# Refining a minibinder against a ribosomal protein acetyltransferase

The target was [ribosomal protein bS18]-alanine N-acetyltransferase from Desulfobacterales.

Target sequence: MMDGWRVEAMTEESIDPVVAIETASFLNPWSKLCFLEELSFKDSHNFILKLENSIQAYQIVAYLCCRVLVDELHILKLAVHPEHRRKGIATGFLSHCLNTFGTQQIKTVILDVRSSNSAAIGLYQKLDFQIIGQRPNYYFDTGESAFLMRKIY

Starting binder: SREELREAVREFVRELEGIDPDDYERRFELLKRFVRYLVRKGLFKNISEVLRELIEAMREAGFPEEEIDEVATMYLKYTSQ

Folding the sequences together gives this model.
């Protein structure tokens, strides 16, 4: 855990800052209602990352939403506040969150990512994800392909 | 309209019943066609509304909760990128 970091469960009170990051990050952002419903789902695991200022309150700078299906962890959303990108935050945050799951509980982590998103692909490869497939015409907004990526424990 | 959405969702669910639940690829291809259809018809208003209708229709059709969770996760992954 890096200094000044606090990783917590996402709560209803954290939703407005999360939606702000979501809207700045994605062409088809989740709504506030979508995040609220995800928080209530029994096998959903939702995390926020806060950074501490020396004399001010914590700021939410990243979030992760994922679901556990039997022994597979499926990443639904991972985003970092635009002003905090390029500082290794996504890699460290995702690594920390993944480590909270026991290896007996989770055997693989699975996600889809836009084939043009080199930064995200590089991040996942640093954490030992591998591209295991490509889905042409995946994203309904652009028609772009997706890479299917998987980490095996 | 909401009724058009519900009918489209029920048709998707009926088609799912005809596919082996272990045939992820066929189920995923069906899901892609369904979402694209909703977008083309102006029925895809937001991710949450469609998800609620999908879950309700799958329960109504008698799908096991584990299978509903799998399809819901597939839908969310597809629509969240």
């Amino acid at each position: 855990m890096m200094d000044g970091w606090r990783v917590e469960a996402m709560t209803e009170e954290s939703i407005d800052p999360v939606v702000a990051i979501e809207t700045a990050s994605f062409l088809n952002p989740w709504s506030k209602l979508c995040f609220l419903e995800e928080l209530s789902f029994k096998d959903s695991h939702n995390f926020i990352l806060k950074l501490e200022n020396s004399i001010q309150a914590y700021q939410i700078v990243a979030y992760l939403c994922c679901r556990v299906l039997v022994d597979e962890l499926h990443i639904l959303k991972l985003a970092v506040h635009p002003e905090h990108r390029r500082k290794g935050i996504a890699t460290g945050f995702l690594s920390h969150c993944l480590n909270t799951f026991g290896t007996q509980q989770i055997k693989t982590v699975i996600l889809d990512v836009r084939s043009s998103n080199s930064a995200a692909i590089g991040l996942y490869q640093k954490l030992d994800f591998q591209i295991i497939g490509q889905r042409p015409n995946y994203y309904f907004d652009t028609g772009e392909s997706a890479f299917l990526m998987r980490k095996i424990y | 309209s909401r009724e058009e959405l519900r009918e489209a969702v029920r048709e998707f669910v009926r088609e799912l019943e005809g596919i082996d639940p272990d045939d992820y690829e066929r189920r995923f291809e069906l899901l892609k066609r369904f979402v694209r259809y909703l977008v083309r018809k102006g029925l895809f208003k937001n991710i949450s509304e469609v998800l609620r209708e999908l879950i309700e229709a799958m329960r109504e059709a008698g799908f096991p909760e584990e299978e509903i969770d799998e399809v819901a996760t597939m839908y969310l992954k597809y629509t969240s990128q």

All structures and binding outcomes here were predicted by computation, not measured.

## Helices 2 and 4

The first step combined E66R+D69M+T79F+Q81M. The binder's Glu66 had grazed target Val70, Asp69 had lain against target Phe41 near the like-charged Asp43, and Thr79 had rested on target Phe140. Binder Gln81 had met target Asp112, Arg114 and Tyr139. Set against the parent (the best design so far), the variant's predicted affinity came out about even, and it was not kept. Binder Met69 reached target Arg67, while Met81 lost the glutamine's hydrogen bonds, so gains and losses may have cancelled.

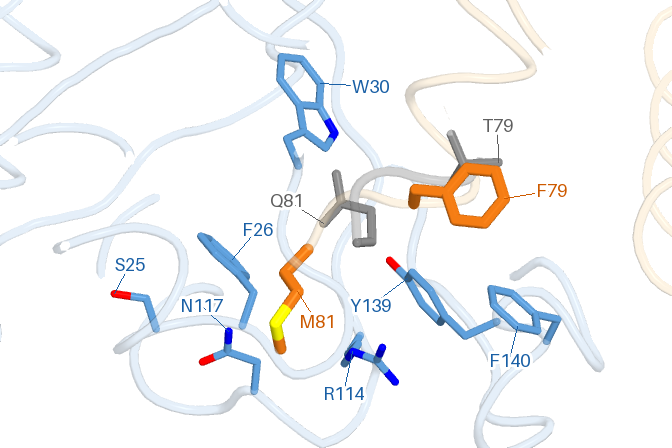
Q81M and T79F near target Arg114, Tyr139 and Phe140, with old side chains gray, new ones orange and target residues blue. Throughout, dashed lines are the polar contacts of just the one model drawn; the discussion ignores those that don't recur across predictions.

R36K replaced a helix 2 arginine that had hydrogen-bonded to the backbone of target Asn137. Predicted binding was practically indistinguishable from the parent's, and the arginine stayed. The lysine only brushed target Asn137 and Phe140, suggesting that the hydrogen bond contributed little.

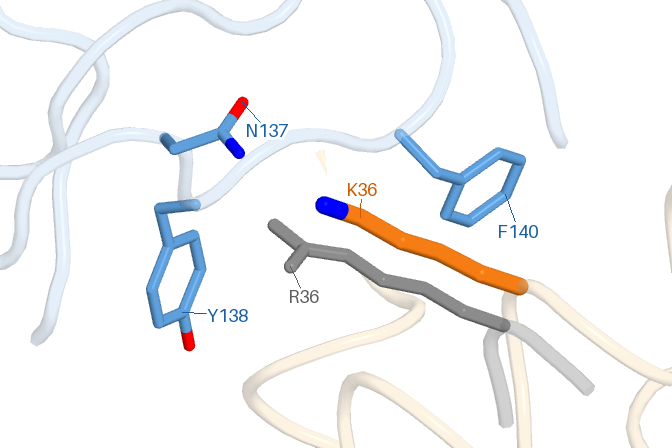
R36K beside target Asn137, Tyr138 and Phe140.

K77V+Y78R changed neighbors on helix 4. Binder Lys77 had hydrogen-bonded to target His74 and lain against target Leu76 and Leu111. Binder Tyr78 had bonded to the backbone of target Tyr138 and touched target Phe140. The computed outcome was a loss, and both mutations were dropped. The variant could not be reliably placed on the target, so no contacts explained the result.

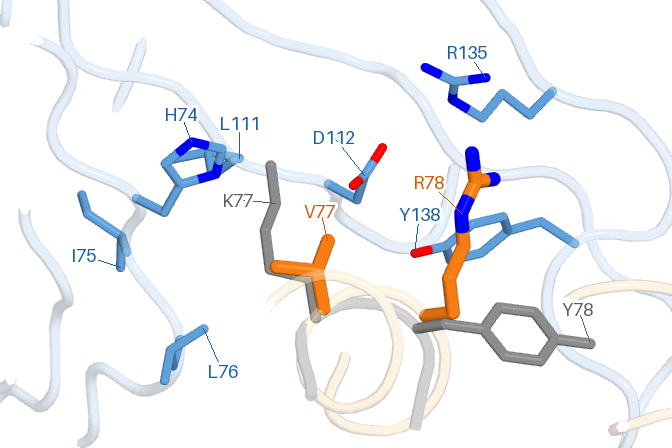
K77V+Y78R among target His74, Leu76, Asp112 and Tyr138.

## The loop before helix 3 and the patch around target Phe140

N46D altered a binder loop asparagine that had made no lasting contact with the target. The variant's predicted affinity came out far ahead, and it became the parent. Binder Asp46 hydrogen-bonded to target Ser31, and neighboring binder Ile47 settled against target Cys34. A carboxylate accepts hydrogen bonds more strongly than an amide, which may have anchored the loop.

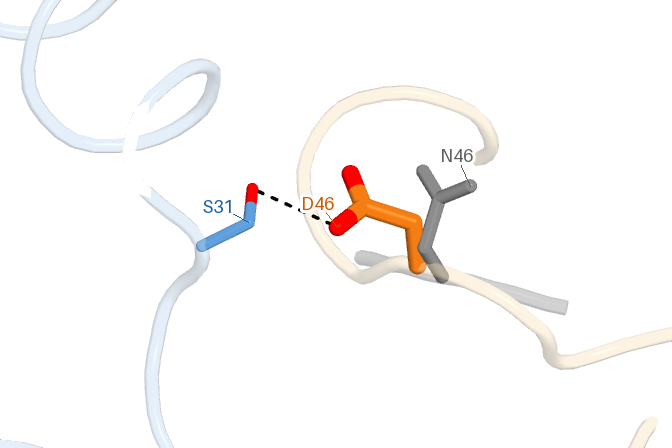
N46D next to target Ser31.

F44W+D46N enlarged binder Phe44, which had leaned on target Phe140, and reverted the aspartate bonded to target Ser31. The variant was predicted to bind far more loosely than the parent and was discarded. The Ser31 bond vanished, and binder Trp44 only skimmed target Asn28 and Phe140. Given the previous step, the reversion probably explained much of the damage, though the tryptophan may have added to it.

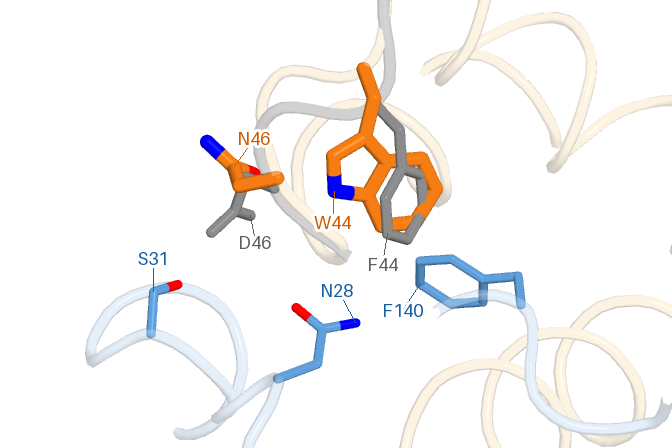
F44W+D46N with target Asn28, Ser31 and Phe140.

T79I exchanged the binder threonine resting on target Phe140 for a nonpolar branched residue. The modelled result was a loss of binding, so the parent stood. The isoleucine still touched Phe140, but elsewhere the bond from binder Asp46 to target Ser31 disappeared. A small shift of the whole binder may have been responsible, since the local contact explained nothing.

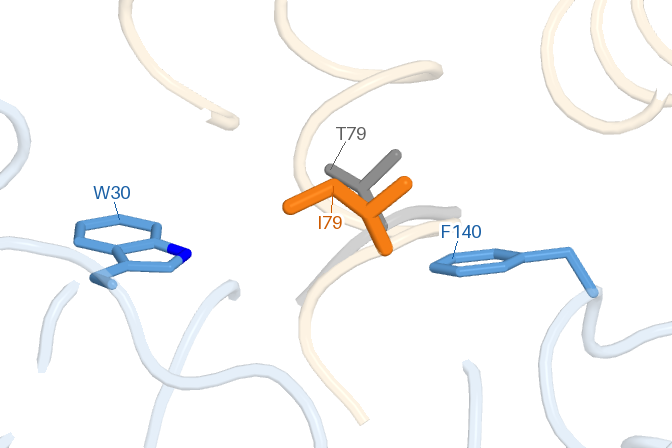
T79I near target Trp30 and Phe140.

## Around target Arg135 and His74

F28L+S48G trimmed two binder side chains: Phe28, which had lain against target Arg135 and Tyr138, and Ser48, which had touched target Cys34. In predicted affinity the variant came out ahead, and both mutations were carried forward. Binder Leu28 kept the same partners, while Gly48 only grazed target Leu33 and Cys34. Less bulk may have eased the fit, but neither mutation could be credited alone.

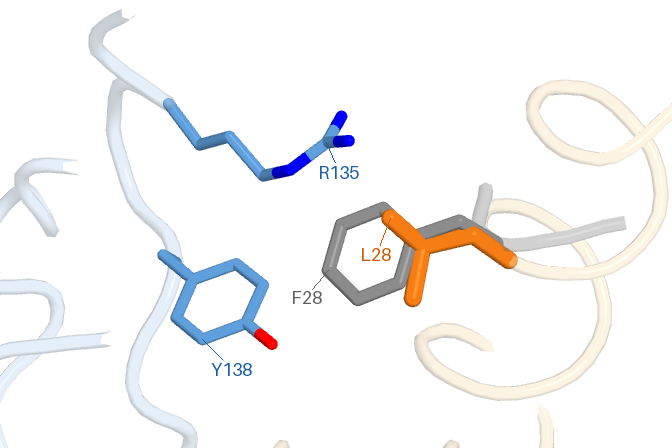
F28L against target Arg135 and Tyr138.

K77L removed the charge from the binder lysine that had touched and hydrogen-bonded to target His74. Binding was predicted to be far looser than the parent's, and the lysine was retained. The leucine lay against target His74 and Leu76 but could not form the hydrogen bond, suggesting that nonpolar contact was not enough here.

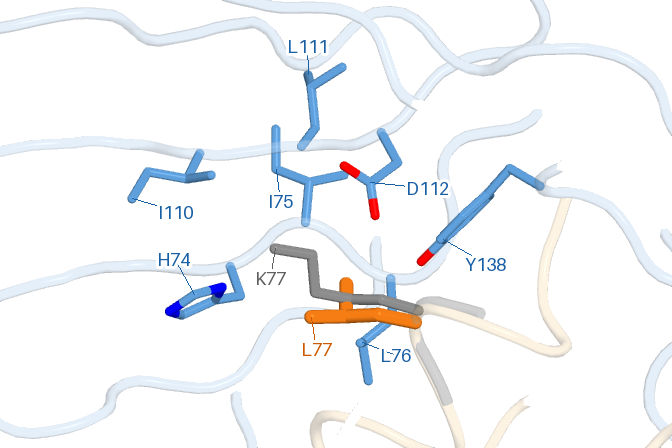
K77L among target His74, Leu76 and Asp112.

L28Y+K77P replaced both the binder leucine beside target Arg135 and Tyr138 and the lysine bonded to target His74. The computed outcome was a large loss, and the pair was rejected. No dependable model of the complex emerged. Proline lacks the lysine's amino group and tends to disrupt helices, making it a plausible cause, although this step did not isolate it.

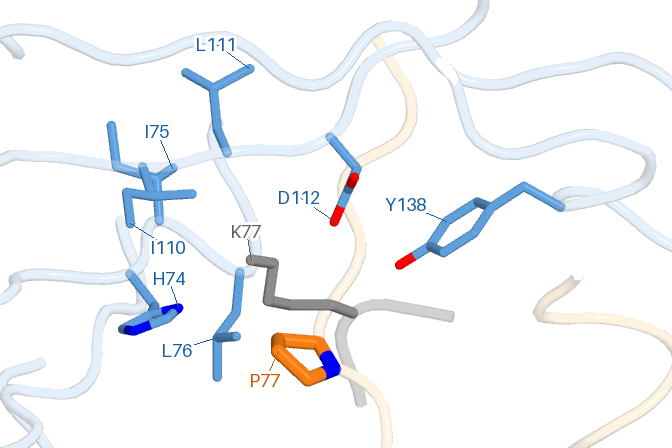
K77P near target His74, Leu76 and Asp112.

K77R offered target His74 a longer positive side chain in place of the same lysine. The variant's predicted affinity came out ahead, making it the new parent. Binder Arg77 preserved the hydrogen bond and added a salt bridge to target Asp112. Its broad guanidinium group probably served both partners more readily than lysine could, whereas valine, leucine and proline offered no polar group at all.

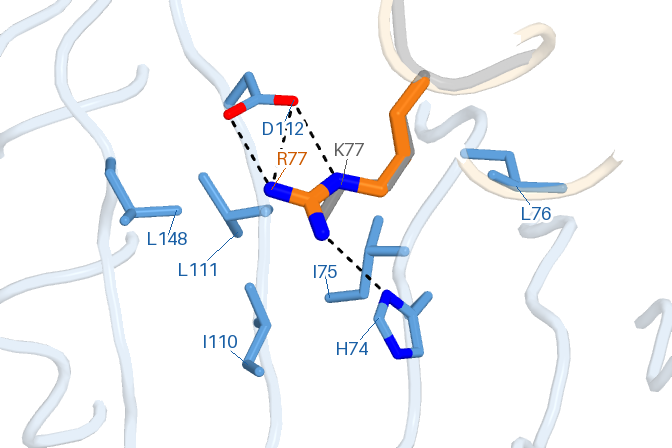
K77R with target His74, Leu111 and Asp112.

## The binder's tail and helix 2

S80Y+Q81W placed aromatic rings on the binder's tail, where Ser80 had hydrogen-bonded to target Trp30 and Gln81 had rested against target Phe26 and Arg114. The variant was expected to bind more loosely than the parent and was set aside. The tyrosine reached target Phe26, Leu76 and Lys77, and the tryptophan met target Asn28, Tyr139 and Phe140. Meanwhile binder Val35, Phe44 and Tyr78 all lost touch with target Phe140, so the bulky tail may have displaced better contacts than it made.

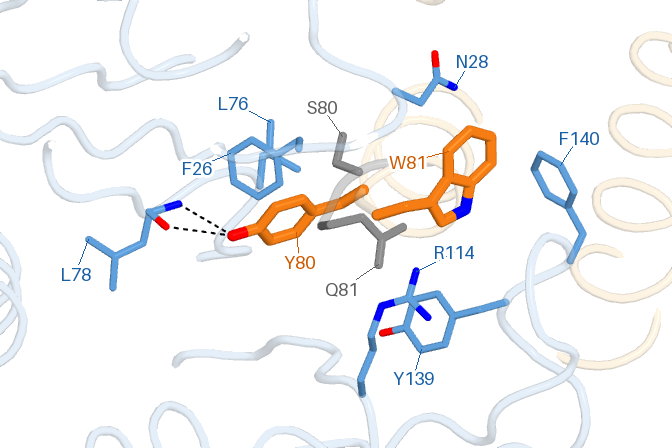
S80Y+Q81W among target Phe26, Asn28, Tyr139 and Phe140.

L28Y was then made alone, at the binder leucine touching target Arg135 and Tyr138. The predicted effect on binding was a loss, and the leucine stayed. The tyrosine held on to Tyr138 but not Arg135, perhaps because its long, rigid side chain fitted that space poorly.

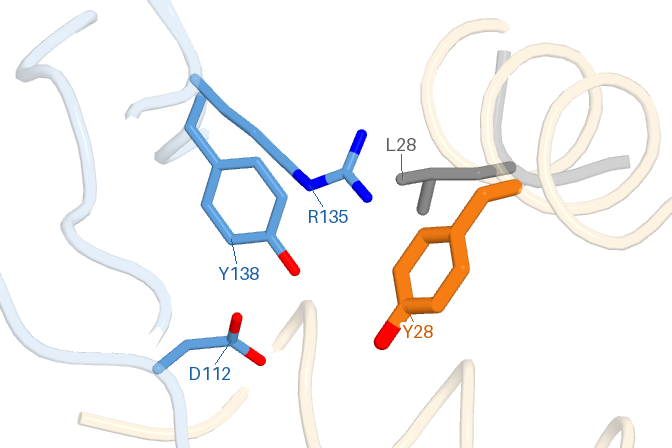
L28Y near target Asp112, Arg135 and Tyr138.

## The target surface from Pro29 to Asp43

The next step combined I47N+E49R+D69N+T79I. Binder Ile47 had leaned on target Trp30, and Glu49 had grazed target Leu33. Binder Asp69 had sat on target Phe41 close to target Asp43, and Thr79 on target Phe140. Predicted affinity came out ahead of the parent's, and all four mutations were kept.

Binder Asn47 still touched target Trp30 and now hydrogen-bonded to target Ser31 and the backbone of Pro29, while binder Arg49 lay along target Leu33. Binder Asn69 bonded to the target's Asp43, Arg67 and Val68 backbone, plausibly turning repulsion into attraction. The credit could not be divided, and T79I, unfavorable alone, may simply have been carried along.

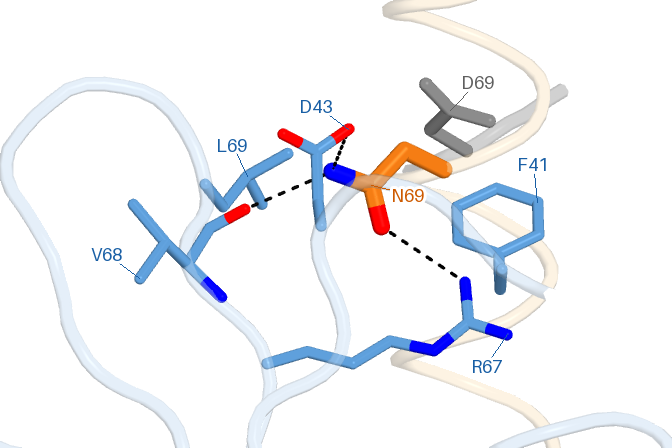
D69N among target Phe41, Asp43, Arg67 and Val68.

K32H+D46M+L51K+E70P followed. On the binder, Lys32 had skimmed target Pro136 to Tyr138, Asp46 had bonded to target Ser31, Leu51 had touched target Glu37, and Glu70 had touched target Leu69. The variant was modelled as binding far more loosely and was dropped. Binder Lys51 gained a salt bridge to target Glu38 but came near the positive target Arg67, and binder Met46 found no stable partner. Losing the aspartate's bond probably hurt, as may the proline in helix 4.

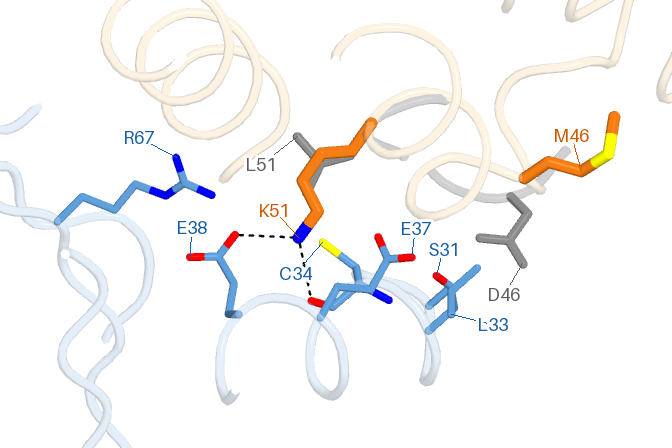
L51K and D46M with target Ser31, Glu37, Glu38 and Arg67.

## Target Arg114 and the loop around Tyr138

L28F+A72G+T73F+Q81R changed binder Leu28 beside target Arg135 and Tyr138, Ala72 near target Arg67, and Thr73 on target His74. Binder Gln81 had touched target Phe26 and Arg114 and bonded to the backbone of target Leu27. The computed outcome was a loss, leaving the parent in place. Although binder Phe73 spread across target Arg67, Leu69, His74 and Leu76, binder Arg81 sat near the like-charged target Arg114, and binder Asn69 lost its bond to target Asp43. Either drawback might have outweighed the added contact.

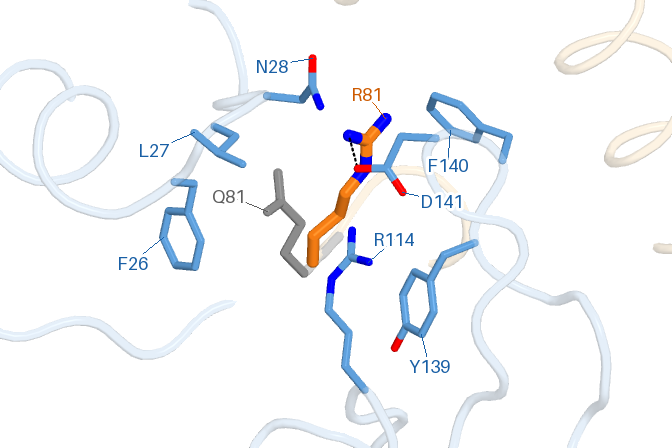
Q81R near target Phe26, Leu27, Arg114 and Tyr139.

R36Y replaced the binder arginine bonded to the backbone of target Asn137. Predicted affinity came out about even, and the parent was retained. The tyrosine traded that bond for contact with target Phe140, which, together with R36K, suggested a tolerant position.

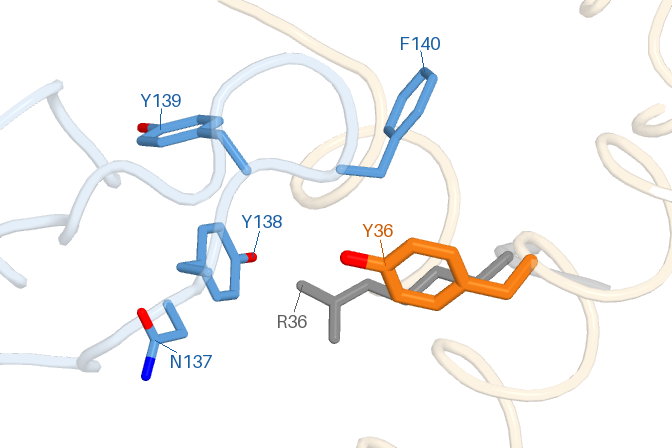
R36Y beside target Asn137, Tyr138 and Phe140.

## The whole interface

The best design carried F28L+N46D+I47N+S48G+E49R+D69N+K77R+T79I. It was predicted to bind far better than the starting design, with a confidently modelled interface.

Final binder: SREELREAVREFVRELEGIDPDDYERRLELLKRFVRYLVRKGLFKDNGRVLRELIEAMREAGFPEEEINEVATMYLRYISQ

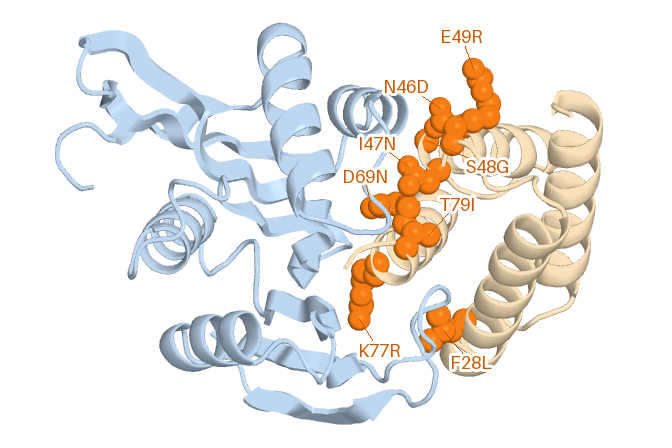
The final complex, with the target pale blue, the binder pale orange and side chains that differ from the start as orange spheres.

The predictions most clearly favored two binder residues: an aspartate at 46 to accept a hydrogen bond from target Ser31, and an arginine at 77 to span target His74 and Asp112. Evidence from combined mutations also favored neutral amides at binder positions 47 and 69, facing target Ser31 and Asp43. Leucine suited position 28, against target Arg135 and Tyr138. Binder Val35, Val39, Phe44 and Tyr78 gave target Phe140 a largely nonpolar surround that appeared worth preserving, while position 36 accepted arginine, lysine or tyrosine.

The predictions disfavored removing the carboxylate at binder position 46, placing nonpolar residues at 77, using tyrosine at 28, and crowding the tail with aromatic rings. Less directly, they argued against prolines in helix 4 and against like charges beside target Asp43, Arg67 or Arg114.